The target here is L-rhamnose mutarotase from bacteria, an enzyme that interconverts the two ring forms of the sugar L-rhamnose; the chain shown may be only one domain of it. The binder is a nanobody, a single antibody domain that reaches its target mainly through three loops, CDR1, CDR2 and CDR3. Every structure and outcome below is computed by a model, not measured at the bench.

Target sequence: MNRRFGQIIRLKPEGADAYIRYHSAVWKDVLDTIKQCHITNYSIYHKDNILFAYFEYAGNDFEGDMDKMAADPETQKWWAVVKPLMEPIETRNANEFWADMEEIFHLD

Starting nanobody: QVQLQESGGGLVQAGGSLRLSCAASGNIYVISAMGWYRQAPGKEREFVAAITRKGEPSYADSVKGRFTISRDNAKNTVYLQMNSLKPEDTAVYYCASLYYVYWGQGTQVTVSS

The predicted pose of the binder on its target:
């Protein structure tokens, strides 16, 4: 059974158009790394400069796969252009960029 | 709270070597891939090197073969060994938690020709 993740973050108002434009053509090497890290069903939704992300993890070493993603040079280049457009929410945990959300309901 | 403290910067002649160190708080060191970025005057910060918690390194093309990243889990410390330095390597070098948005204050590296 895949682990499910819901995450939330804000967009800076002046960065919203660029963020959406970047995600119309995510770089192939970034997409390949996401797949190699066993992330599936990955969607990002936008309304009122709020981003909600949903994804599932199908691997067996989540922390190891997240490290592999973070250590990928192309992923770091991608994050360098997209992360400045975002603004972490104030109530996030201390070591979060995207804030993890609690799953309060699930139906298979 | 997260603390990242860089050291080991300085002035060196082209072709020389420096070793940078980054002391990290235990919770950030244990839960994250660590790495280095650099920023030259008038330029954007750029990725230099990364190392996973299991010790697997990765490098930007511009430094591959010259720089070596390593980590010492007993000391919660990440190192960047920089060999064959060029004037183009002149920058402020920042230690980073690569999954999270945490940076050190930086250490200056100056490579004279």
């Amino acid at each position: 059974m895949n682990r499910r993740f819901g995450q939330i973050i804000r967009l800076k108002p002046e960065g919203a158009d660029a963020y959406i434009r970047y995600h119309s053509a995510v770089w192939k090497d970034v997409l390949d790394t996401i797949k190699q890290c066993h992330i599936t069903n990955y969607s990002i939704y936008h309304k009122d400069n709020i981003l909600f992300a949903y994804f599932e993890y199908a691997g067996n070493d989540f922390e190891g796969d997240m490290d592999k993603m973070a250590a990928d040079p192309e992923t770091q280049k991608w994050w360098a252009v997209v992360k400045p457009l975002m603004e972490p929410i104030e109530t996030r945990n201390a070591n979060e960029f995207w804030a993890d959300m609690e799953e309060i309901f699930h139906l298979d | 709270q997260v603390q990242l403290q860089e050291s080991g910067g300085g002035l060196v002649q082209a072709g020389g070597s420096l070793r940078l160190s980054c002391a990290a708080s235990g919770n950030i060191y244990v839960i994250s891939a660590m790495g280095w970025y650099r920023q030259a005057p008038g330029k954007e910060r750029e990725f230099v090197a990364a190392i996973t918690r299991k010790g697997e390194p990765s490098y930007a093309d511009s430094v591959k073969g010259r720089f070596t990243i390593s980590r010492d889990n007993a000391k919660n410390t990440v190192y960047l060994q920089m060999n064959s330095l060029k004037p183009e390597d002149t920058a402020v070098y920042y230690c980073a938690s690569l999954y999270y948005v945490y940076w050190g204050q930086g250490t200056q590296v100056t490579v004279s020709s």

Residues are numbered sequentially along each chain, not by an antibody scheme. All mutations are in the nanobody.

The site is mostly helical. One stretch of the target offers the acid D67 and, further along, A70, A71, P73, Q76 and W79; nearby loops contribute D61, N95 and E96. In the starting design, CDR2 handles the acids: R53 forms a salt bridge with target D67, and K54 forms one with target D61. S58 uses its side chain to hydrogen-bond the backbone of target A71. In CDR3, L98 lies against target Q76, Y99 sits among M66, A70 and W79, and Y100 and Y102 touch N95. Framework residues Y37 and F47 add contacts around Q76. This design is the first incumbent, the best design so far, and each step is judged against the incumbent of its moment.

The first step is A33F/Y100L, in CDR1 and CDR3. The model suggests that A33F/Y100L leaves affinity for the target far lower than before, so the incumbent stays. A33 rests on target D67 and hydrogen-bonds it through its backbone, while Y100 covers N95 and E96. The variant has no reliable predicted placement, so its new contacts can't be read. A bulky phenylalanine beside an acid may be part of the problem, but the two mutations can't be separated.

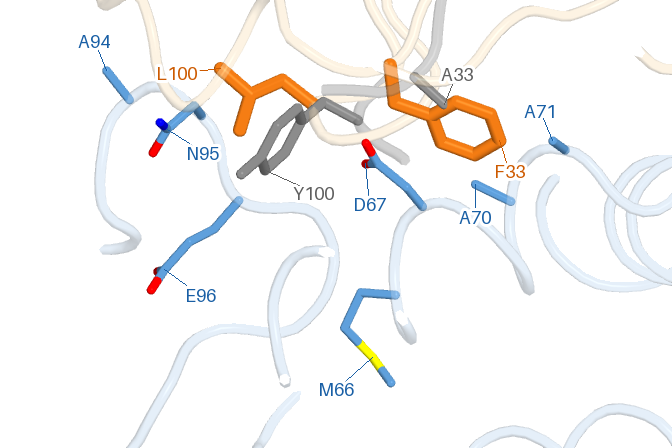
A33F and Y100L laid onto the earlier design's pose, near target D67, N95 and E96, with old side chains in gray, new ones in orange and target residues in blue. The close-ups each come from a single predicted structure, whose polar contacts are dashed; a bond that most other predictions lack is treated as absent in the text.

The next step is L98N, in CDR3. Checked in silico, L98N looks like a severe binder downgrade, and it is dropped. L98 packs against target Q76 and hydrogen-bonds it through its backbone. With asparagine, the model can't settle on a trustworthy pose. A likely reason is that asparagine gives up leucine's greasy bulk.

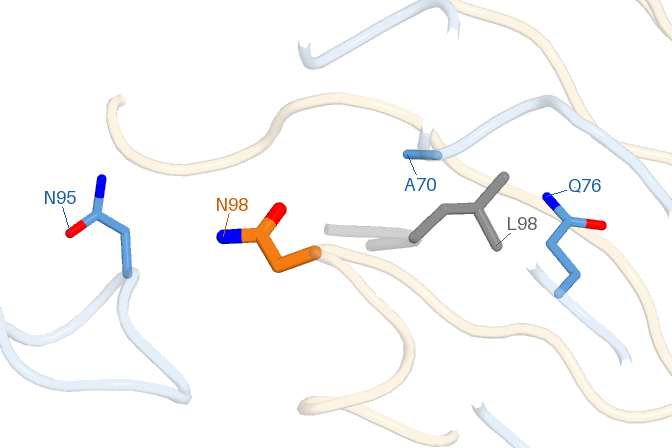
L98N, with target A70, Q76 and N95.

Now T52F/L98Y, pairing a CDR2 mutation with one in CDR3. The T52F/L98Y variant showed much reduced predicted binding to the target, and the incumbent holds. T52 lies against target D67, and L98 against Q76. Both positions receive a large aromatic ring, and the predicted complex loses its definition. Crowding is a fair guess, though the pair doesn't show which ring matters more.

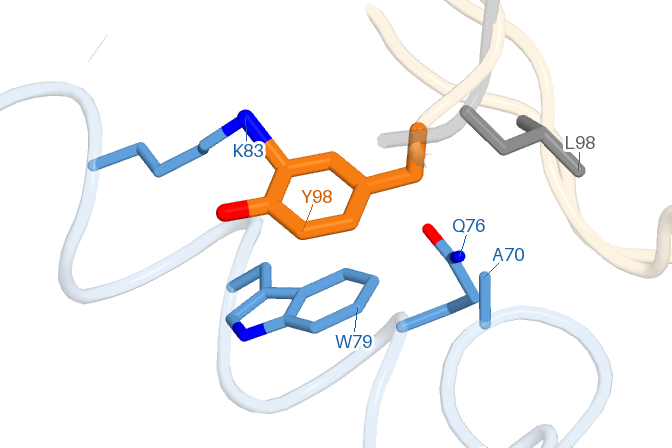
L98Y, with target A70, Q76, W79 and K83.

T52I changes the CDR2 position alone. The model suggests that T52I leaves affinity for the target far lower than before, so T52 remains. Threonine touches target D67; isoleucine is similarly branched but has no hydroxyl. No dependable pose emerges for it. The plausible lesson is that a purely greasy side chain suits the neighborhood of a charged acid poorly.

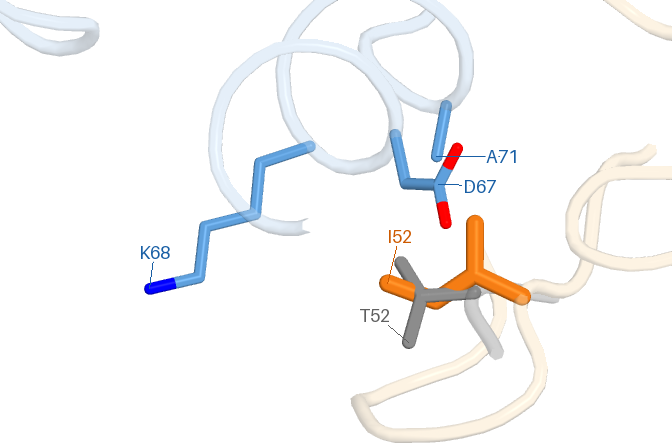
T52I, with target D67, K68 and A71.

S58I/V101L follows, in CDR2 and CDR3. Checked in silico, S58I/V101L looks like a large binder downgrade, and it goes no further. S58 hydrogen-bonds the backbone of target A71 and rests on P73; V101 has no steady contact with the target. The variant's own contacts are too uncertain to read. Isoleucine can't replace serine's side-chain hydrogen bond, which may explain part of the loss, but V101L could also contribute.

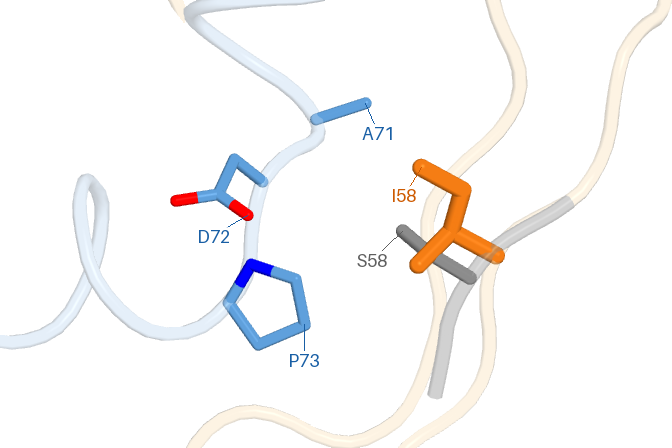
S58I, with target A71, D72 and P73.

Next is A33L/L98Q. The A33L/L98Q variant showed far weaker predicted binding to the target, leaving the incumbent in place. Here the small residue by target D67 becomes large and greasy, while the greasy residue by Q76 becomes polar. Again the model offers no pose worth interpreting. Each change seems a poor match for its surroundings, but their shares of the loss are unknown.

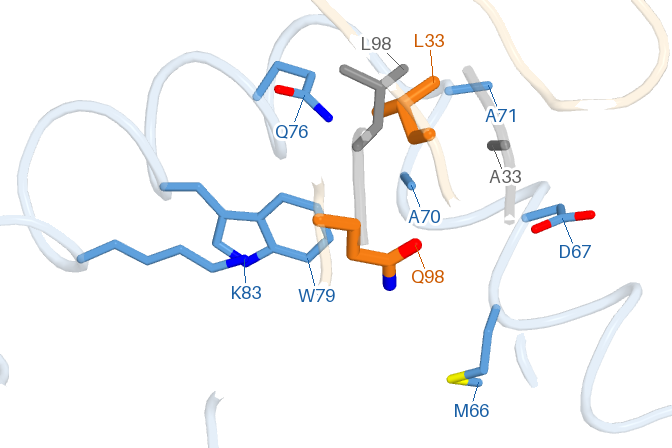
A33L and L98Q, with target residues including D67, A70, Q76 and W79.

S32D/S58N touches CDR1 and CDR2. The model suggests that S32D/S58N leaves affinity for the target lower than before, and the incumbent stays. This time the pose is readable. Residue 32 only grazes target D67 in either form. N58 still rests on P73 but loses serine's hydrogen bond to the A71 backbone, and A33 loses its backbone hydrogen bond to D67. Placing a second negative charge near D67 may also hurt, though the pair leaves that open.

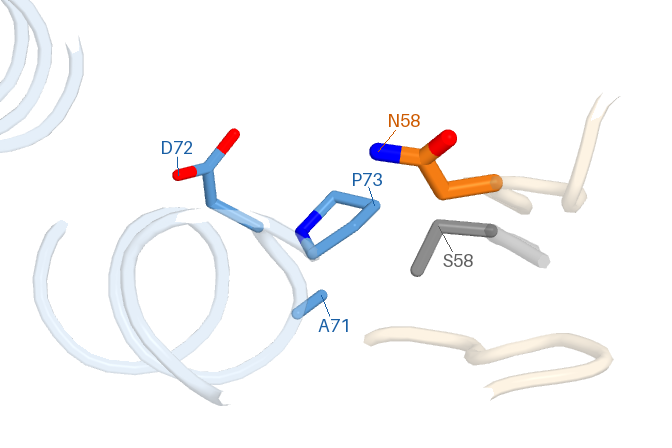
S58N, with target A71, D72 and P73.

S32G trims the same CDR1 position to glycine. Checked in silico, S32G looks like a binder upgrade, so it becomes the new incumbent. The contacts hardly explain why: serine had only a glancing contact with target D67, and so does glycine. Glycine's extra backbone freedom might help the loop settle, but that is speculation.

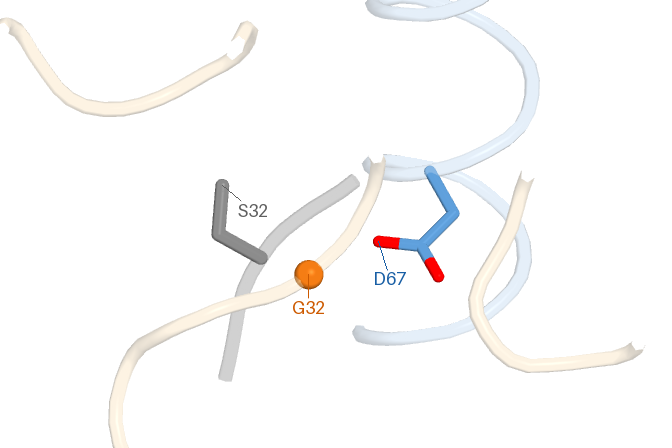
S32G, with target D67.

Y100A, in CDR3, is tried on that new incumbent. The Y100A variant showed improved predicted binding to the target, and it is carried forward. Y100 was packing on target N95. A100 touches N95 and E96, and its backbone hydrogen-bonds R92. Nearby, Y99 gains contact with E96 and F97 while losing A70, V101 reaches K83, and Y102 lets go of N95. Removing the large ring probably lets the loop sit closer.

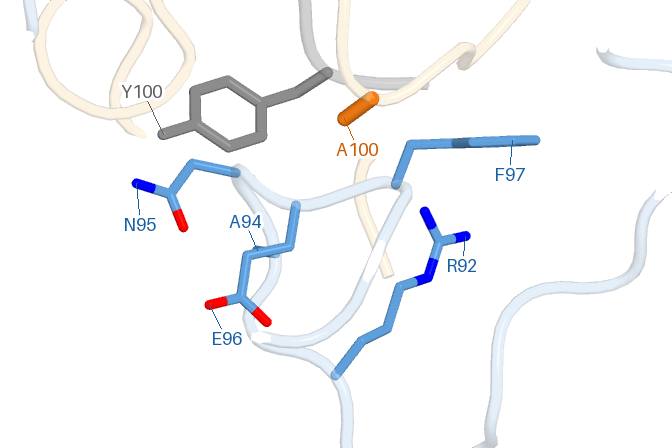
Y100A, with target R92, A94, N95, E96 and F97.

Y99W swaps one aromatic for another. The model suggests that Y99W leaves affinity for the target about where it was, so the incumbent is unchanged. Both residues pack on target M66 and W79 and hydrogen-bond K83 through the backbone. Tryptophan adds M69 but gives up E96 and F97. The two greasy, aromatic side chains seem roughly interchangeable here.

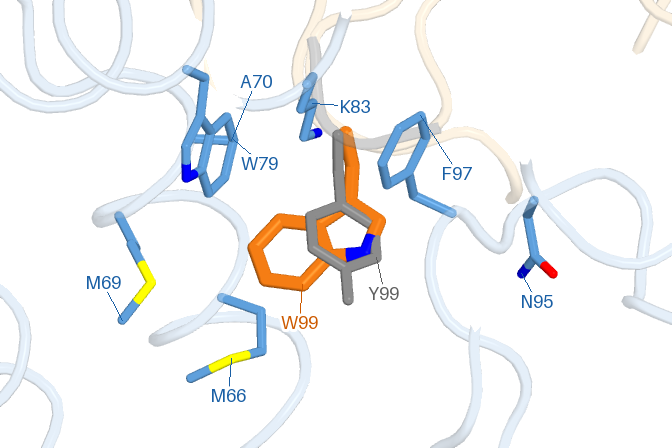
Y99W, with target residues including M66, M69, W79, K83 and F97.

Y99R/V101S changes two CDR3 positions. Checked in silico, Y99R/V101S looks like a binder upgrade, and it becomes the incumbent. R99 forms a salt bridge with target E63 and a side-chain hydrogen bond to the N95 backbone, while keeping its contact with M66 and its backbone bond to K83. S101 hydrogen-bonds K83 and still touches F97. Opposite charges meeting at E63 offer a sensible reason, but the gain belongs to the pair.

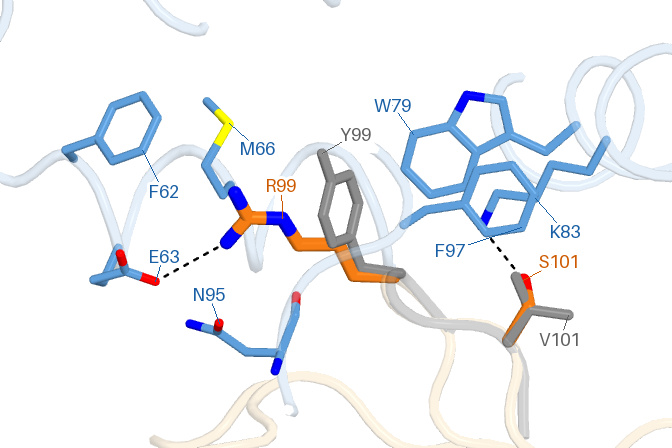
Y99R and V101S, with target residues including E63, M66, K83, N95 and F97.

V30T/G32K turns to CDR1. The V30T/G32K variant showed reduced predicted binding to the target, so neither mutation is kept. T30 gains packing on target A94 and N95, and K32 hovers near E63, D67 and N95 without a firm contact. Meanwhile R53 loses its salt bridges with E63 and D67, and R99 takes up one with D67. Another positive charge may disturb how the arginines share these acids.

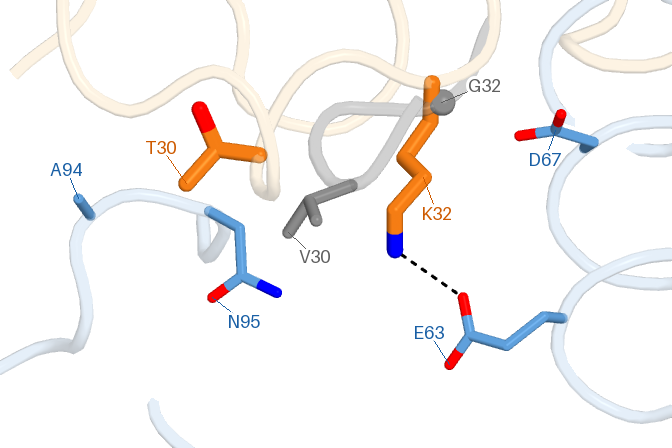
V30T and G32K, with target E63, D67, A94 and N95.

R53M/A100H joins CDR2 and CDR3. The model suggests that R53M/A100H leaves affinity for the target lower than before, and the incumbent survives. M53 keeps the backbone hydrogen bond to target D67 but, being uncharged, loses the salt bridges with E63 and D67. H100 hydrogen-bonds the N95 backbone through its side chain, yet the backbone bond to R92 disappears. Either loss could matter.

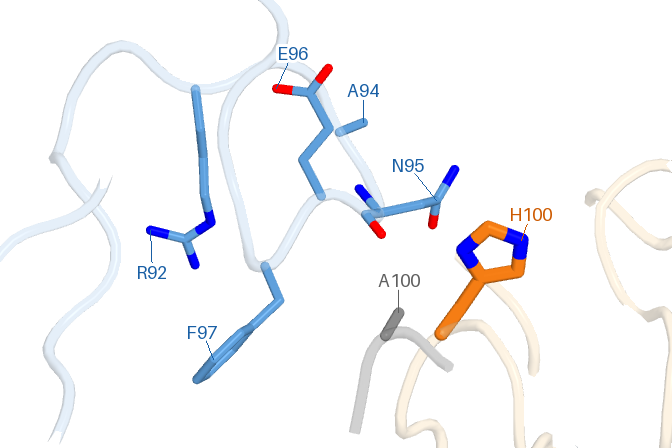
A100H, with target R92, A94, N95, E96 and F97.

A100E puts an acid at the CDR3 position. Checked in silico, A100E looks like a binder downgrade, and alanine stays. E100 still packs on target N95, but the backbone hydrogen bond to R92 is gone. R99 gains a salt bridge with D67, which evidently doesn't compensate. The longer side chain probably prevents the loop from resting as it did.

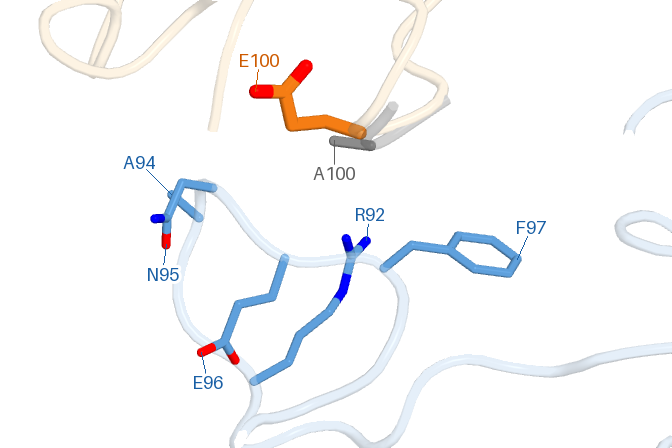
A100E, with target R92, A94, N95, E96 and F97.

S58K/L98I comes next. The S58K/L98I variant showed reduced predicted binding to the target, so the incumbent remains. K58 touches A71 but loses serine's side-chain hydrogen bond to that residue's backbone. I98 keeps A70 and Q76 and adds W79, yet loses its backbone bond to Q76. New backbone bonds from V30 and G32 to N95 don't rescue the design. The lost hydrogen bonds are a plausible cause, shared between the mutations.

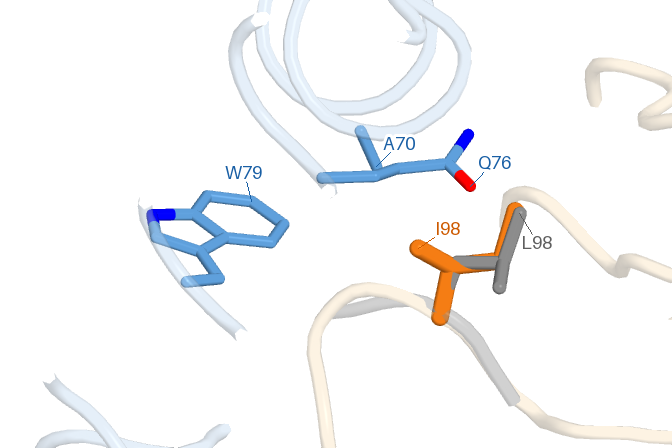
L98I, with target A70, Q76 and W79.

L98Y now stands alone. The model suggests that L98Y leaves affinity for the target far lower than before, and it is rejected. Y98 still touches target Q76 but loses packing on A70 and its backbone bond to Q76. R99 also loses its backbone bond to K83. Tyrosine is probably too large for leucine's place.

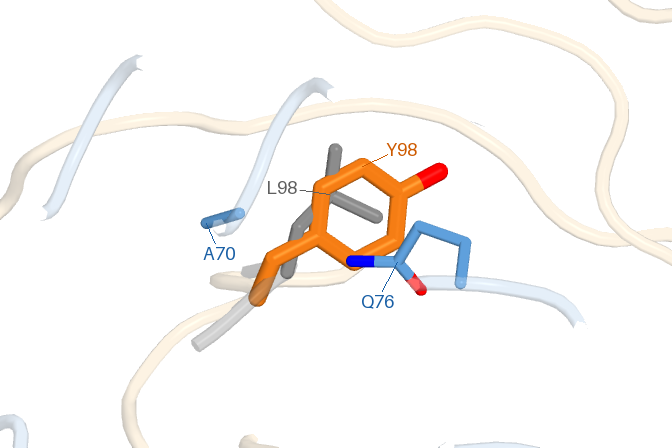
L98Y, with target A70 and Q76.

A100F returns a ring to CDR3. Checked in silico, A100F looks like a steep binder downgrade, so A100 is retained. F100 packs on target N95, but its backbone no longer bonds R92, L98 loses its backbone bond to K83, and Y102 leaves R92. Bulk again seems to push the loop out of place.

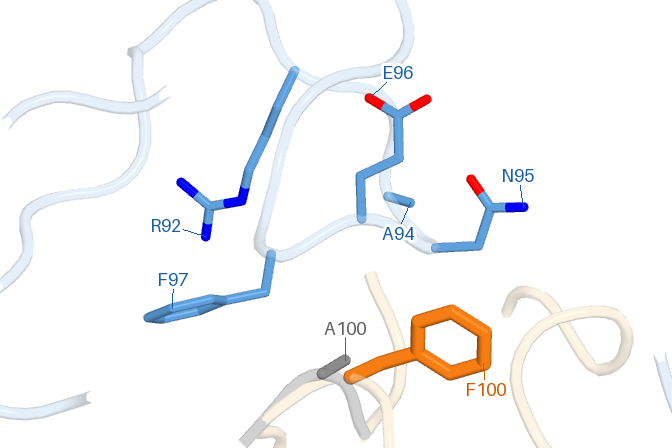
A100F, with target R92, A94, N95, E96 and F97.

A100D tries a shorter acid. The A100D variant showed sharply reduced predicted binding to the target, and the incumbent stands. D100 has only a fleeting contact with N95 and no backbone bond to R92. R53 loses its salt bridges with E63 and D67, while R99 gains one with D67. The added negative charge may upset the arginines' arrangement.

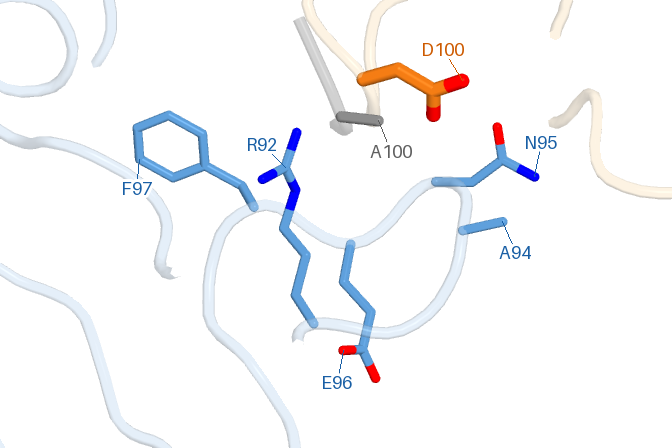
A100D, with target R92, A94, N95, E96 and F97.

A100V adds modest, greasy bulk. The model suggests that A100V leaves affinity for the target lower than before, so it isn't adopted. V100 packs on target N95 and E96, but the backbone bond to R92 is lost, L98 loses A70 and K83, and S101 loses F97. Even a small increase in size seems costly here.

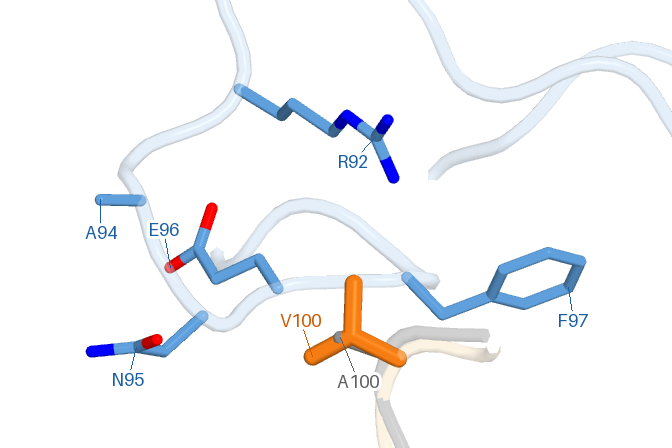
A100V, with target R92, A94, N95, E96 and F97.

The overall best is therefore the incumbent set by Y99R/V101S, which also carries S32G and Y100A. It is predicted to bind far better than the starting design, with a confidently modelled interface.

Best nanobody: QVQLQESGGGLVQAGGSLRLSCAASGNIYVIGAMGWYRQAPGKEREFVAAITRKGEPSYADSVKGRFTISRDNAKNTVYLQMNSLKPEDTAVYYCASLRASYWGQGTQVTVSS

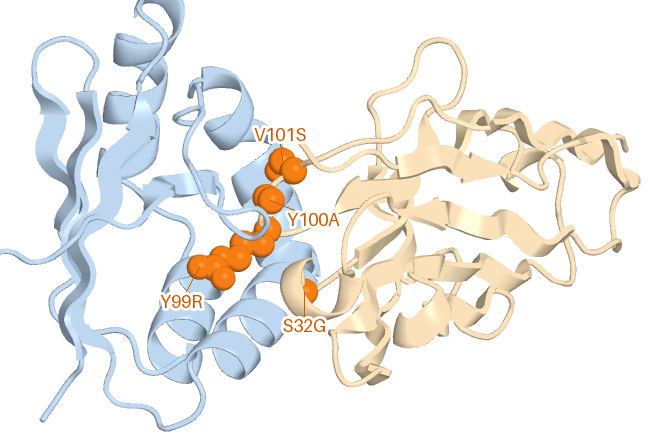
The whole final complex, with the target in pale blue, the binder in pale orange and the side chains that differ from the start as orange spheres.

What does this target want from a binder? The predictions favor positive charge facing its acids: R53 toward E63 and D67, K54 toward D61, and R99 toward E63. K54 was never varied, R53 was changed only alongside A100H, and R99 arrived together with S101, so their separate worth is inferred. Position 98 favors leucine, packed on A70 and Q76: asparagine and tyrosine fail on their own, and glutamine and isoleucine fail in company. Position 100 favors alanine, whose backbone meets R92; every larger side chain tried there on the later incumbents does worse, whether greasy, aromatic or charged. T52 is best left beside D67, since isoleucine alone is strongly disfavored. Serine at 58 suits the A71 backbone, and a small residue at 33 suits D67, though replacements at both were tested only in pairs. At 32, glycine is favored for reasons the contacts don't reveal. The things to avoid are bulk at 100, polar or oversized replacements for L98, and greasy side chains beside D67.